# Designing a minibinder for a metal-binding protein from Acetobacteraceae

Target sequence: MEGSVVPDPQAACLDICITCRDPQTGAPGEGERLFKAASRMPAPDGVTVRPLSCLANCDRGCSAALTMPRKWSVLLGRLTAPQAGDLLVYARAYAQSTNGMLMPSRRPDSLRNVVLGRVPGAAMDLP

Starting binder sequence: RSHFELLSFISNLPPEKSIESIKELVKRNFPEFAGKIDIRQDSDGNLIVRERKNGKERKLIVEKQ

Predicted complex (target, then binder):
């Protein structure tokens, strides 16, 4: 359902780039497969899963971002479609976190090397 | 260029790159950030990238494996 977009600023957004390629082969379509796999599962409480149509970060494997106002925005890369379930687990933990920072031991094992880093989120631009 | 793009670029560099080499590569590939960026490594091995812009300072964290 595409109609109810406006109230979602309260939820964490898991944005999955659907134009990304397979990180090993370069084959197109892996981002779309990742998004479809994640969408087949119930979204965790406090998480909205969204596709992105080419936001210019599709260089090395599938990328995704976790964003929420007043939290760190987290960039993930090197994702593949089989990681969709673990990605949702991560997104739930992100939504429950105080500031979007998760210790590496709190992440699913398959996502150890996919967290590229973080930048300040919206409204975190305070001194 | 976006902060996510800079983050992705640095995270894909070989792990043995020195901080000075990383700064040089950022200067070359992201000239809009070159004079505003400082990079250091914390005790966990993460790179702390500080950007100064419009009187504000932001930290970007690049995770190391």

All structures and outcomes described here come from computation, and none has been measured in an experiment.

## N12T, R58L and L60Y

What happens when the starting binder, the first reference, changes in helix 1 (N12T) and strand 3 (R58L, L60Y)?

Prediction: Binding is predicted to diminish sharply. In the reference, N12 rests against target R60, R58 forms a salt bridge with target D125, and L60 meets target V119. The variant has no reliable placement, so the loss cannot be traced to one substitution. The starting design remains the reference.

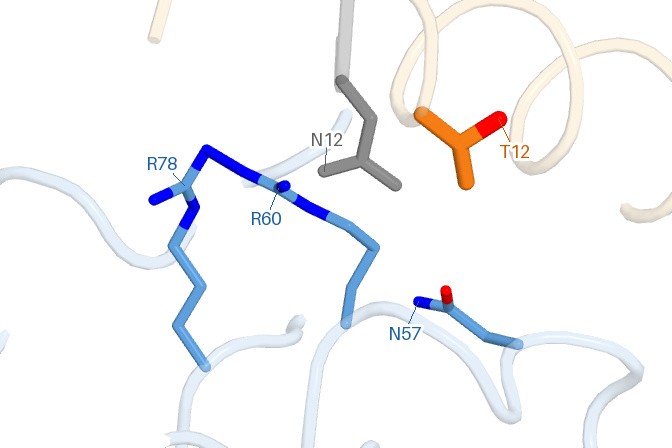
N12T beside target N57, R60 and R78, with the old side chain in gray, the new one in orange and target residues in blue. Dashes in these pictures mark polar contacts in a single prediction; some don't hold up in repeat predictions, and the text doesn't count them.

## K59P

How does the binder respond to proline in strand 3?

Prediction: K59P is predicted to boost binding. The lysine lies against target W72, whereas proline only grazes W72, R118, V119, P120 and L126. These light contacts do not clearly explain the gain, though a compact, uncharged ring may suit this largely nonpolar patch. This variant becomes the reference.

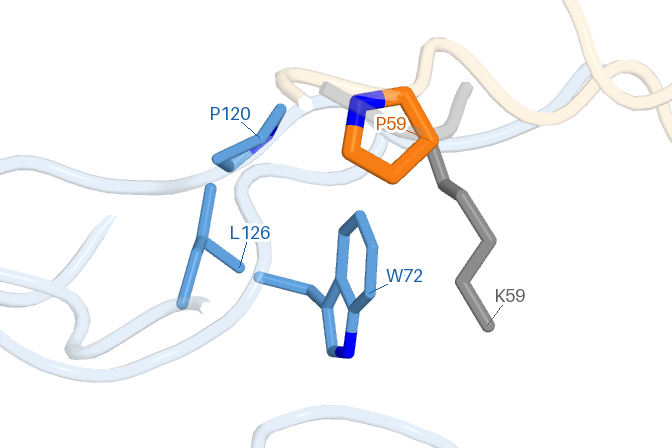
K59P with target W72, P120 and L126.

## S11A and L60I

What follows from alanine in helix 1 and isoleucine in strand 3?

Prediction: Together they boost predicted binding. Binder position 11 still contacts target L116, position 60 still contacts target V119, and binder R58 gains a hydrogen bond to the backbone of target G121. Alanine generally favors helices and isoleucine strands, so either may steady the fold. Both substitutions join the reference.

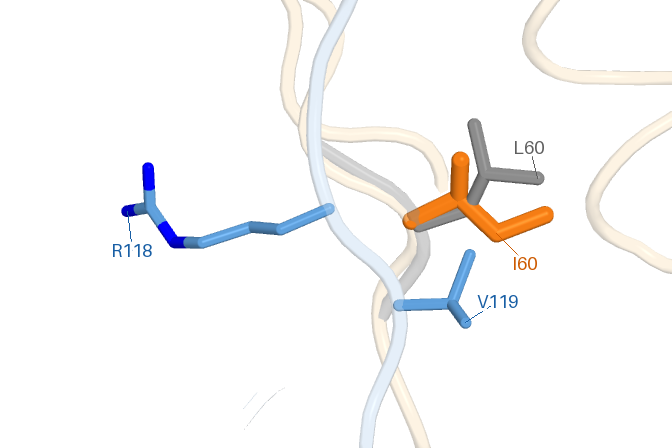
L60I with target R118 and V119.

## L7K and P59N

How do lysine in helix 1 and asparagine in strand 3 affect the design?

Prediction: A steep fall in binding is predicted, and the variant finds no dependable position. Binder L7 normally nestles against target L75, L116, G117 and R118. Burying a charge there is probably costly, although P59N also undoes the helpful proline. The reference stands.

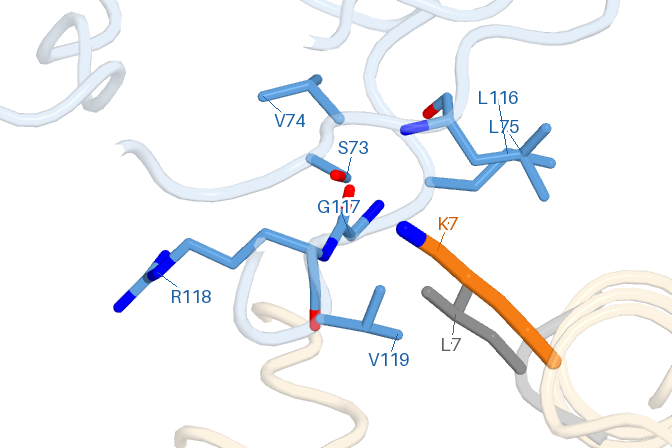
L7K, laid onto the reference pose, with target S73, V74, L75, L116, G117, R118 and V119.

## L7K, N12D and L13M

What if L7K is instead combined with N12D in helix 1 and L13M in a loop?

Prediction: This combination is also predicted to diminish binding greatly, with no trustworthy pose. In the reference, binder N12 hydrogen-bonds to target N57 and R78 and lies against R60, while binder L13 has no lasting target contact. The shared L7K makes a charge near the target's leucines a likely cause, though it is never tested alone. Nothing is kept.

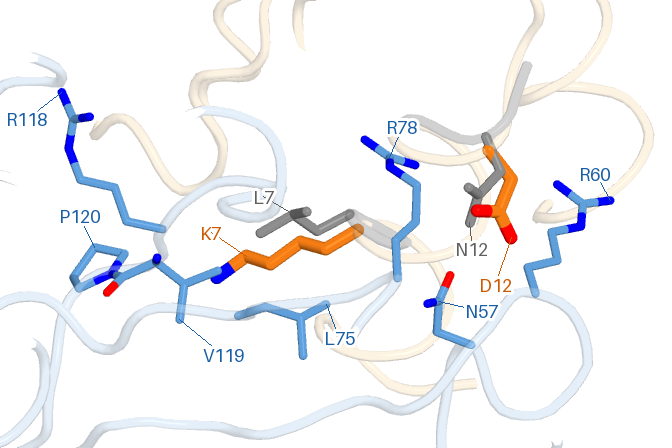
L7K and N12D, laid onto the reference pose, with target N57, R60, L75, R78, R118, V119 and P120.

## E63S

What does serine do in the loop after strand 3?

Prediction: Predicted binding is about unchanged. Binder E63 forms salt bridges with target R107 and R118 and rests on V115 and L116. Serine retains only the backbone hydrogen bond to L116, and binder S8, N12 and Q65 lose hydrogen bonds too. The salt bridges seem dispensable, perhaps because water competes for such charges. The reference keeps E63.

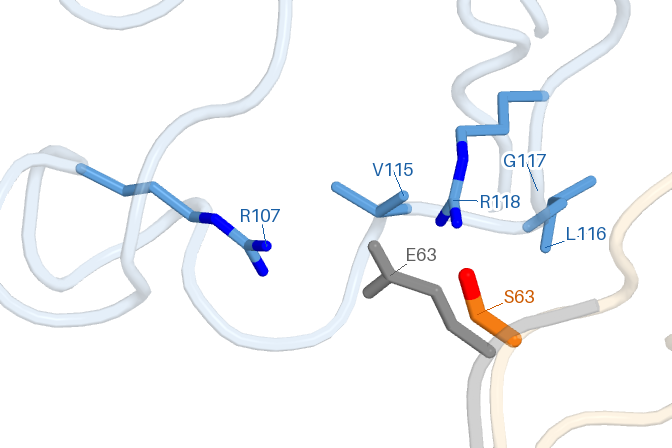
E63S with target R107, V115, L116, G117 and R118.

## E63K

What comes of reversing the charge at this loop position?

Prediction: Lysine is predicted to diminish binding. The binder shifts, and K63 only brushes target L116 and G117, without the glutamate's salt bridges or backbone hydrogen bond. Binder L7 loses target L116, and new contacts with target V119 and W72 apparently do not compensate. The loss may owe more to this shift than to the charge itself. The reference stays.

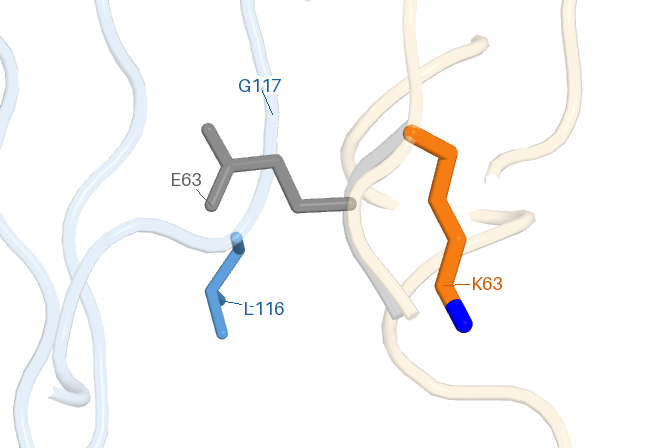
E63K with target L116 and G117, the old binder laid onto the new pose.

## F4A, L7F and E63R

How does the binder fare with two size changes in helix 1 and arginine in the loop?

Prediction: Modelled binding drops drastically, and no convincing complex emerges. Binder F4 normally covers target A65, S73, V74, L75 and V119, which alanine is too small to do. Phenylalanine could crowd the site of binder L7, and arginine replaces the partner of target R107 and R118. Any of these could contribute, and none is kept.

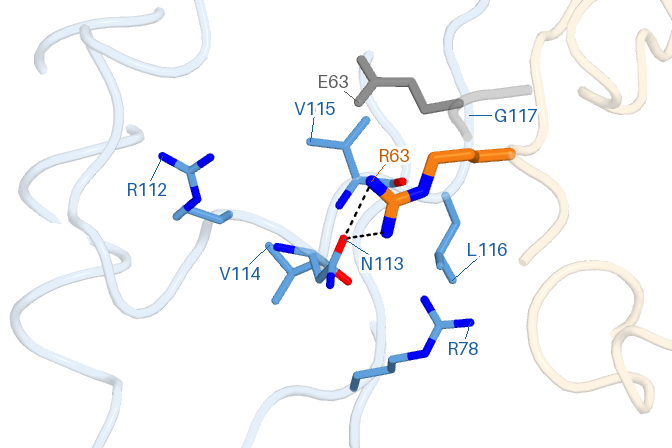
E63R with target R78, R112, N113, V114, V115, L116 and G117.

## L7I, S8A and R58L

What is the effect of L7I and S8A in helix 1 with R58L in strand 3?

Prediction: The trio is predicted to boost binding. I7 preserves the leucine's contacts with target L75 and L116 through R118. A8 gives up a hydrogen bond to target N57 and lightly touches its surroundings. L58 trades hydrogen bonds to the target's G121 and M124 backbone for nonpolar contact with V119 and P120.

Elsewhere, binder H3 gains target V119 as binder F4 and I60 lose their hold on it, and binder P59 settles against target W72 and P120. A better nonpolar fit is plausible, but credit belongs to the group. All three enter the reference, including R58L, which also appears in the unsuccessful first variant.

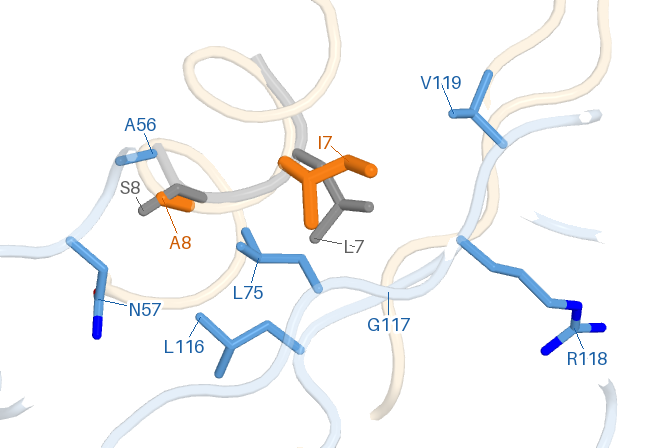
L7I and S8A with target A56, N57, L75, L116, G117, R118 and V119.

## H3V and S43K

What happens with valine early in helix 1 and lysine in a loop?

Prediction: The pair diminishes predicted binding. Valine touches target V119 as histidine does, and binder position 43 has no stable contact either way. However, binder L58 loses target V119 and P59 loses target W72, suggesting that strand 3 sits less snugly. The reference is retained.

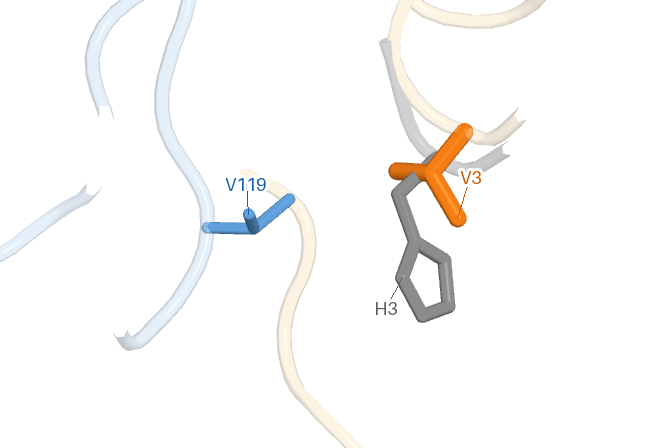
H3V with target V119.

## A8D, L58M and E63D

How do aspartates in helix 1 and the last loop combine with methionine in strand 3?

Prediction: Binding is expected to diminish severely, and the pose is undetermined. D8 would bring a charge close to target L75 and L116, M58 alters the side chain lying on target V119 and P120, and D63 shortens the reach toward target R107 and R118. Their effects cannot be separated, and all are dropped.

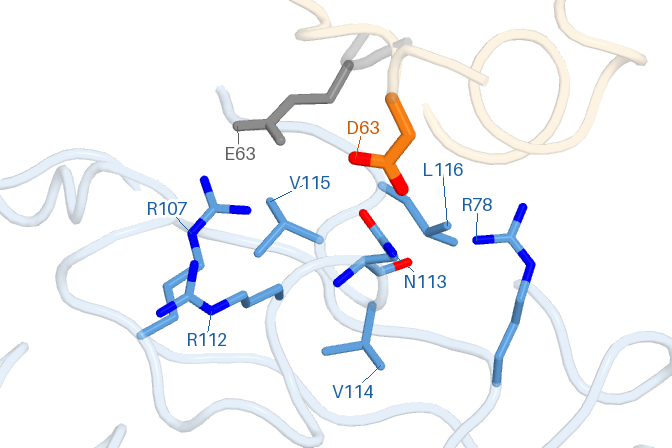
E63D, laid onto the reference pose, with target R78, R107, R112, N113, V114, V115 and L116.

## E5D, I60L and I61W

What follows from a shorter acid in helix 1 and two nonpolar swaps in strand 3?

Prediction: A large loss of binding is predicted. The binder moves, and none of the new residues holds a target contact. Binder position 5 leaves target A56, and position 61 loses both its fit against target W72 and R118 and its backbone hydrogen bond to R118. Tryptophan may be too bulky there, though it is not tested alone. The reference is unchanged.

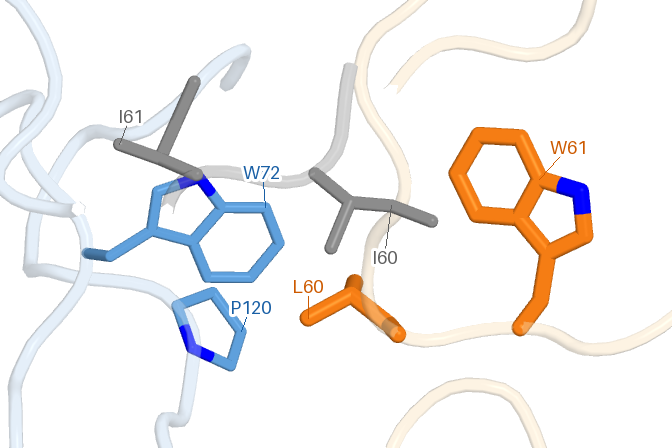
I61W and I60L with target W72 and P120, the old binder laid onto the new pose.

## E5A, N12S and L25H

What do smaller residues in helix 1 and histidine in helix 2 change?

Prediction: Computed binding holds roughly level. A5 loses the glutamate's contact with target A56. S12 still rests on target R60 but lacks the asparagine's hydrogen bonds to N57 and R60, and binder position 25 stays off the interface. The lost interactions appear to contribute little. The reference carries on.

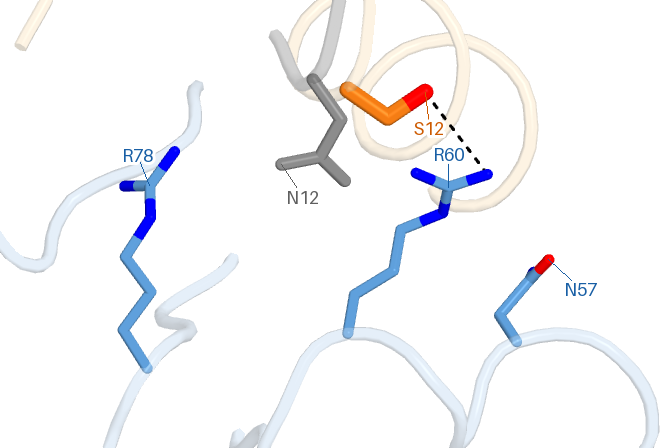
N12S with target N57, R60 and R78.

## E5D, A11E and Q65A

How does the design respond to E5D and A11E in helix 1 with alanine at the C terminus?

Prediction: These substitutions are predicted to diminish binding heavily, leaving no credible placement. A11E puts a charge where alanine meets the nonpolar target L116. Q65A removes a side chain that hydrogen-bonds to target R78 and the V115 backbone, and E5D shortens the one touching target A56. Each is a possible cause, and none is adopted.

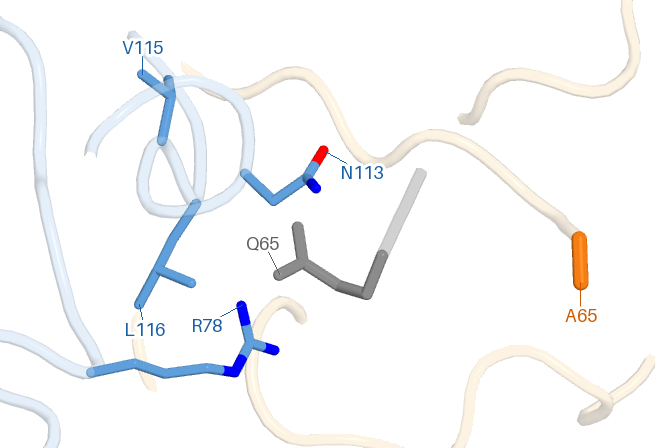
Q65A, laid onto the reference pose, with target R78, N113, V115 and L116.

## F4M, E57Q and I61M

What results from methionines in helix 1 and strand 3, plus glutamine in that strand?

Prediction: Predicted binding falls far below the reference. M4 keeps target S73 and L75 but misses L55, A65 and V74, which phenylalanine reaches. M61 keeps its backbone hydrogen bond to target R118 but loses W72, and Q57 loses a faint contact with target L126. Flexible methionines probably fill these sites less well. The reference stays.

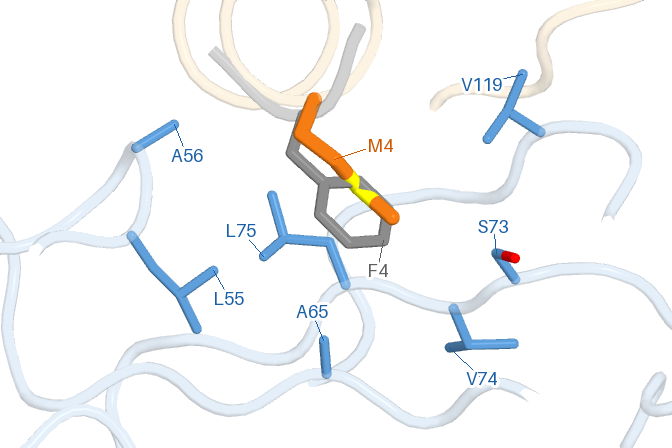
F4M with target L55, A56, A65, S73, V74, L75 and V119.

## K36R

What does exchanging one basic loop residue for another do?

Prediction: Little change in binding is predicted. Neither side chain consistently touches the target, and the charge is preserved. Binder P59 loses its contact with target W72 at no evident cost. The reference keeps K36.

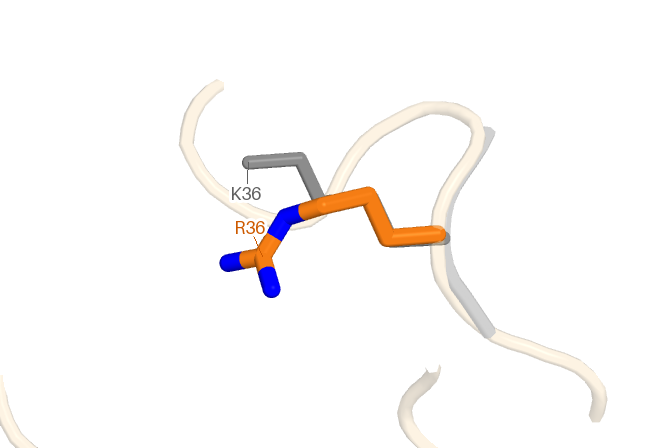
K36R, with no target residue near enough to draw.

## F4L, E57N and I61A

What happens when side chains shrink in helix 1 and strand 3?

Prediction: The variant is predicted to bind much more weakly and cannot be placed with confidence. Leucine offers less surface than binder F4 to the patch around target V74, and alanine would struggle to span target W72 and R118 as binder I61 does. These seem likelier causes than the change at the peripheral binder E57. All are discarded.

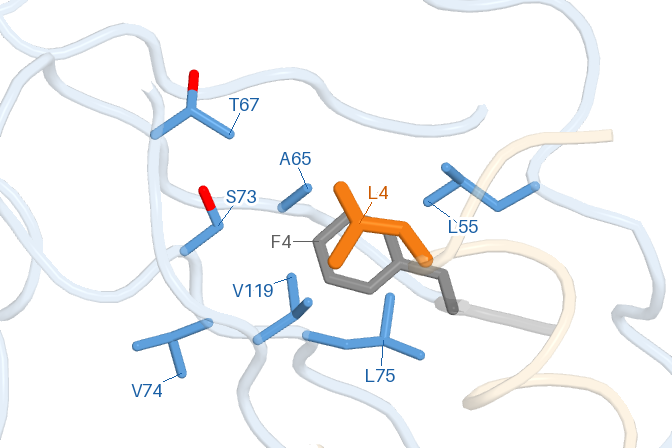
F4L with target L55, A65, T67, S73, V74, L75 and V119.

## E63K on the current reference

How does this loop substitution behave with I7, A8 and L58 present?

Prediction: This time, predicted binding is essentially unaffected. K63 lacks the salt bridges but keeps contact with target V115 and L116, including the backbone hydrogen bond to L116. That bond survives in the neutral E63S variant and is absent from the earlier, weaker E63K variant, so backbone position may matter more than charge. E63 stays in the reference.

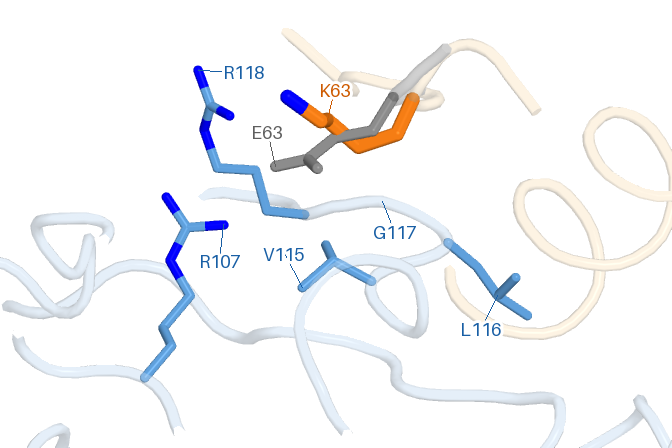
E63K with target R107, V115, L116, G117 and R118.

## A8V and E63Q

What is the effect of valine in helix 1 and glutamine in the last loop?

Prediction: Together they are predicted to diminish binding greatly. Q63 keeps the backbone bond to target L116 and replaces the salt bridges with a hydrogen bond to R118. V8 grazes only target L75 and L116, while binder F4, N12 and L58 lose target V74, R60 and V119, respectively. Since position 63 can tolerate losing its negative charge, the branched valine may be unsettling the helix. Neither substitution is kept.

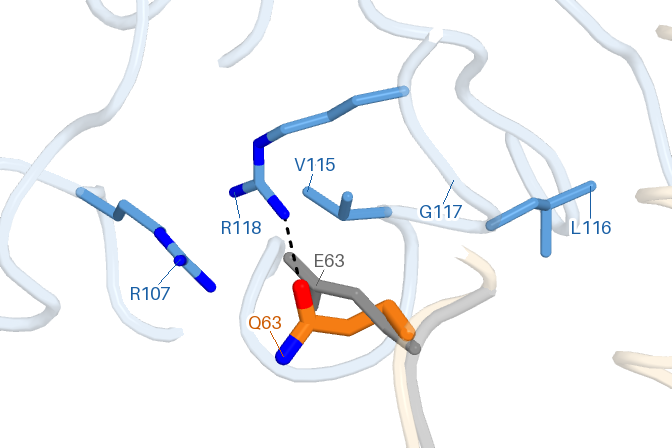
E63Q with target R107, V115, L116, G117 and R118.

## The final design

The best design carries L7I, S8A, S11A, R58L, K59P and L60I. It has a confidently modelled interface and is predicted to bind far better than the start.

Final binder sequence: RSHFELIAFIANLPPEKSIESIKELVKRNFPEFAGKIDIRQDSDGNLIVRERKNGKELPIIVEKQ

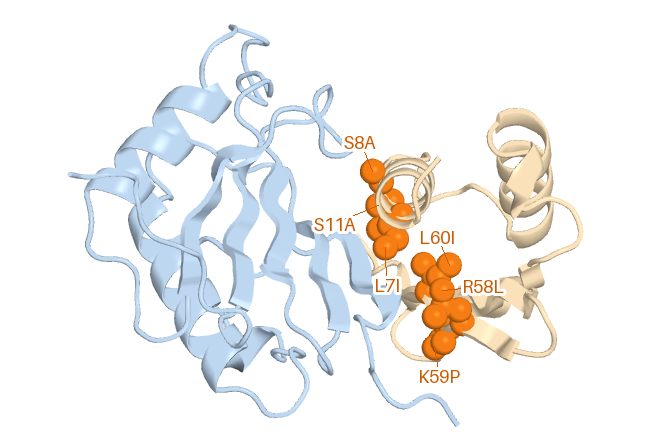
The final complex, with the target in pale blue, the binder in pale orange and side chains that differ from the start as orange spheres.

## What this target wants from a binder

In binder helix 1, the predictions favor phenylalanine at position 4, covering target L55, A65 and S73 through L75, and an aliphatic residue at 7, against target L75 and L116 through R118. Small residues suit positions 8 and 11, beside target L116.

In binder strand 3, they favor L58, P59, I60 and I61 along the surface formed by target W72, R118, V119 and P120. Backbone hydrogen bonds from binder positions 61 and 63 to target R118 and L116 appear to align the chain. Glutamate at 63 complements the target's arginines, but its salt bridges and the hydrogen bonds of binder N12 seem less essential.

The predictions argue against charges at binder positions 7, 8 and 11, valine at 8, and replacing F4 or I61. These cautions rest on variants with several substitutions, so each remains an inference.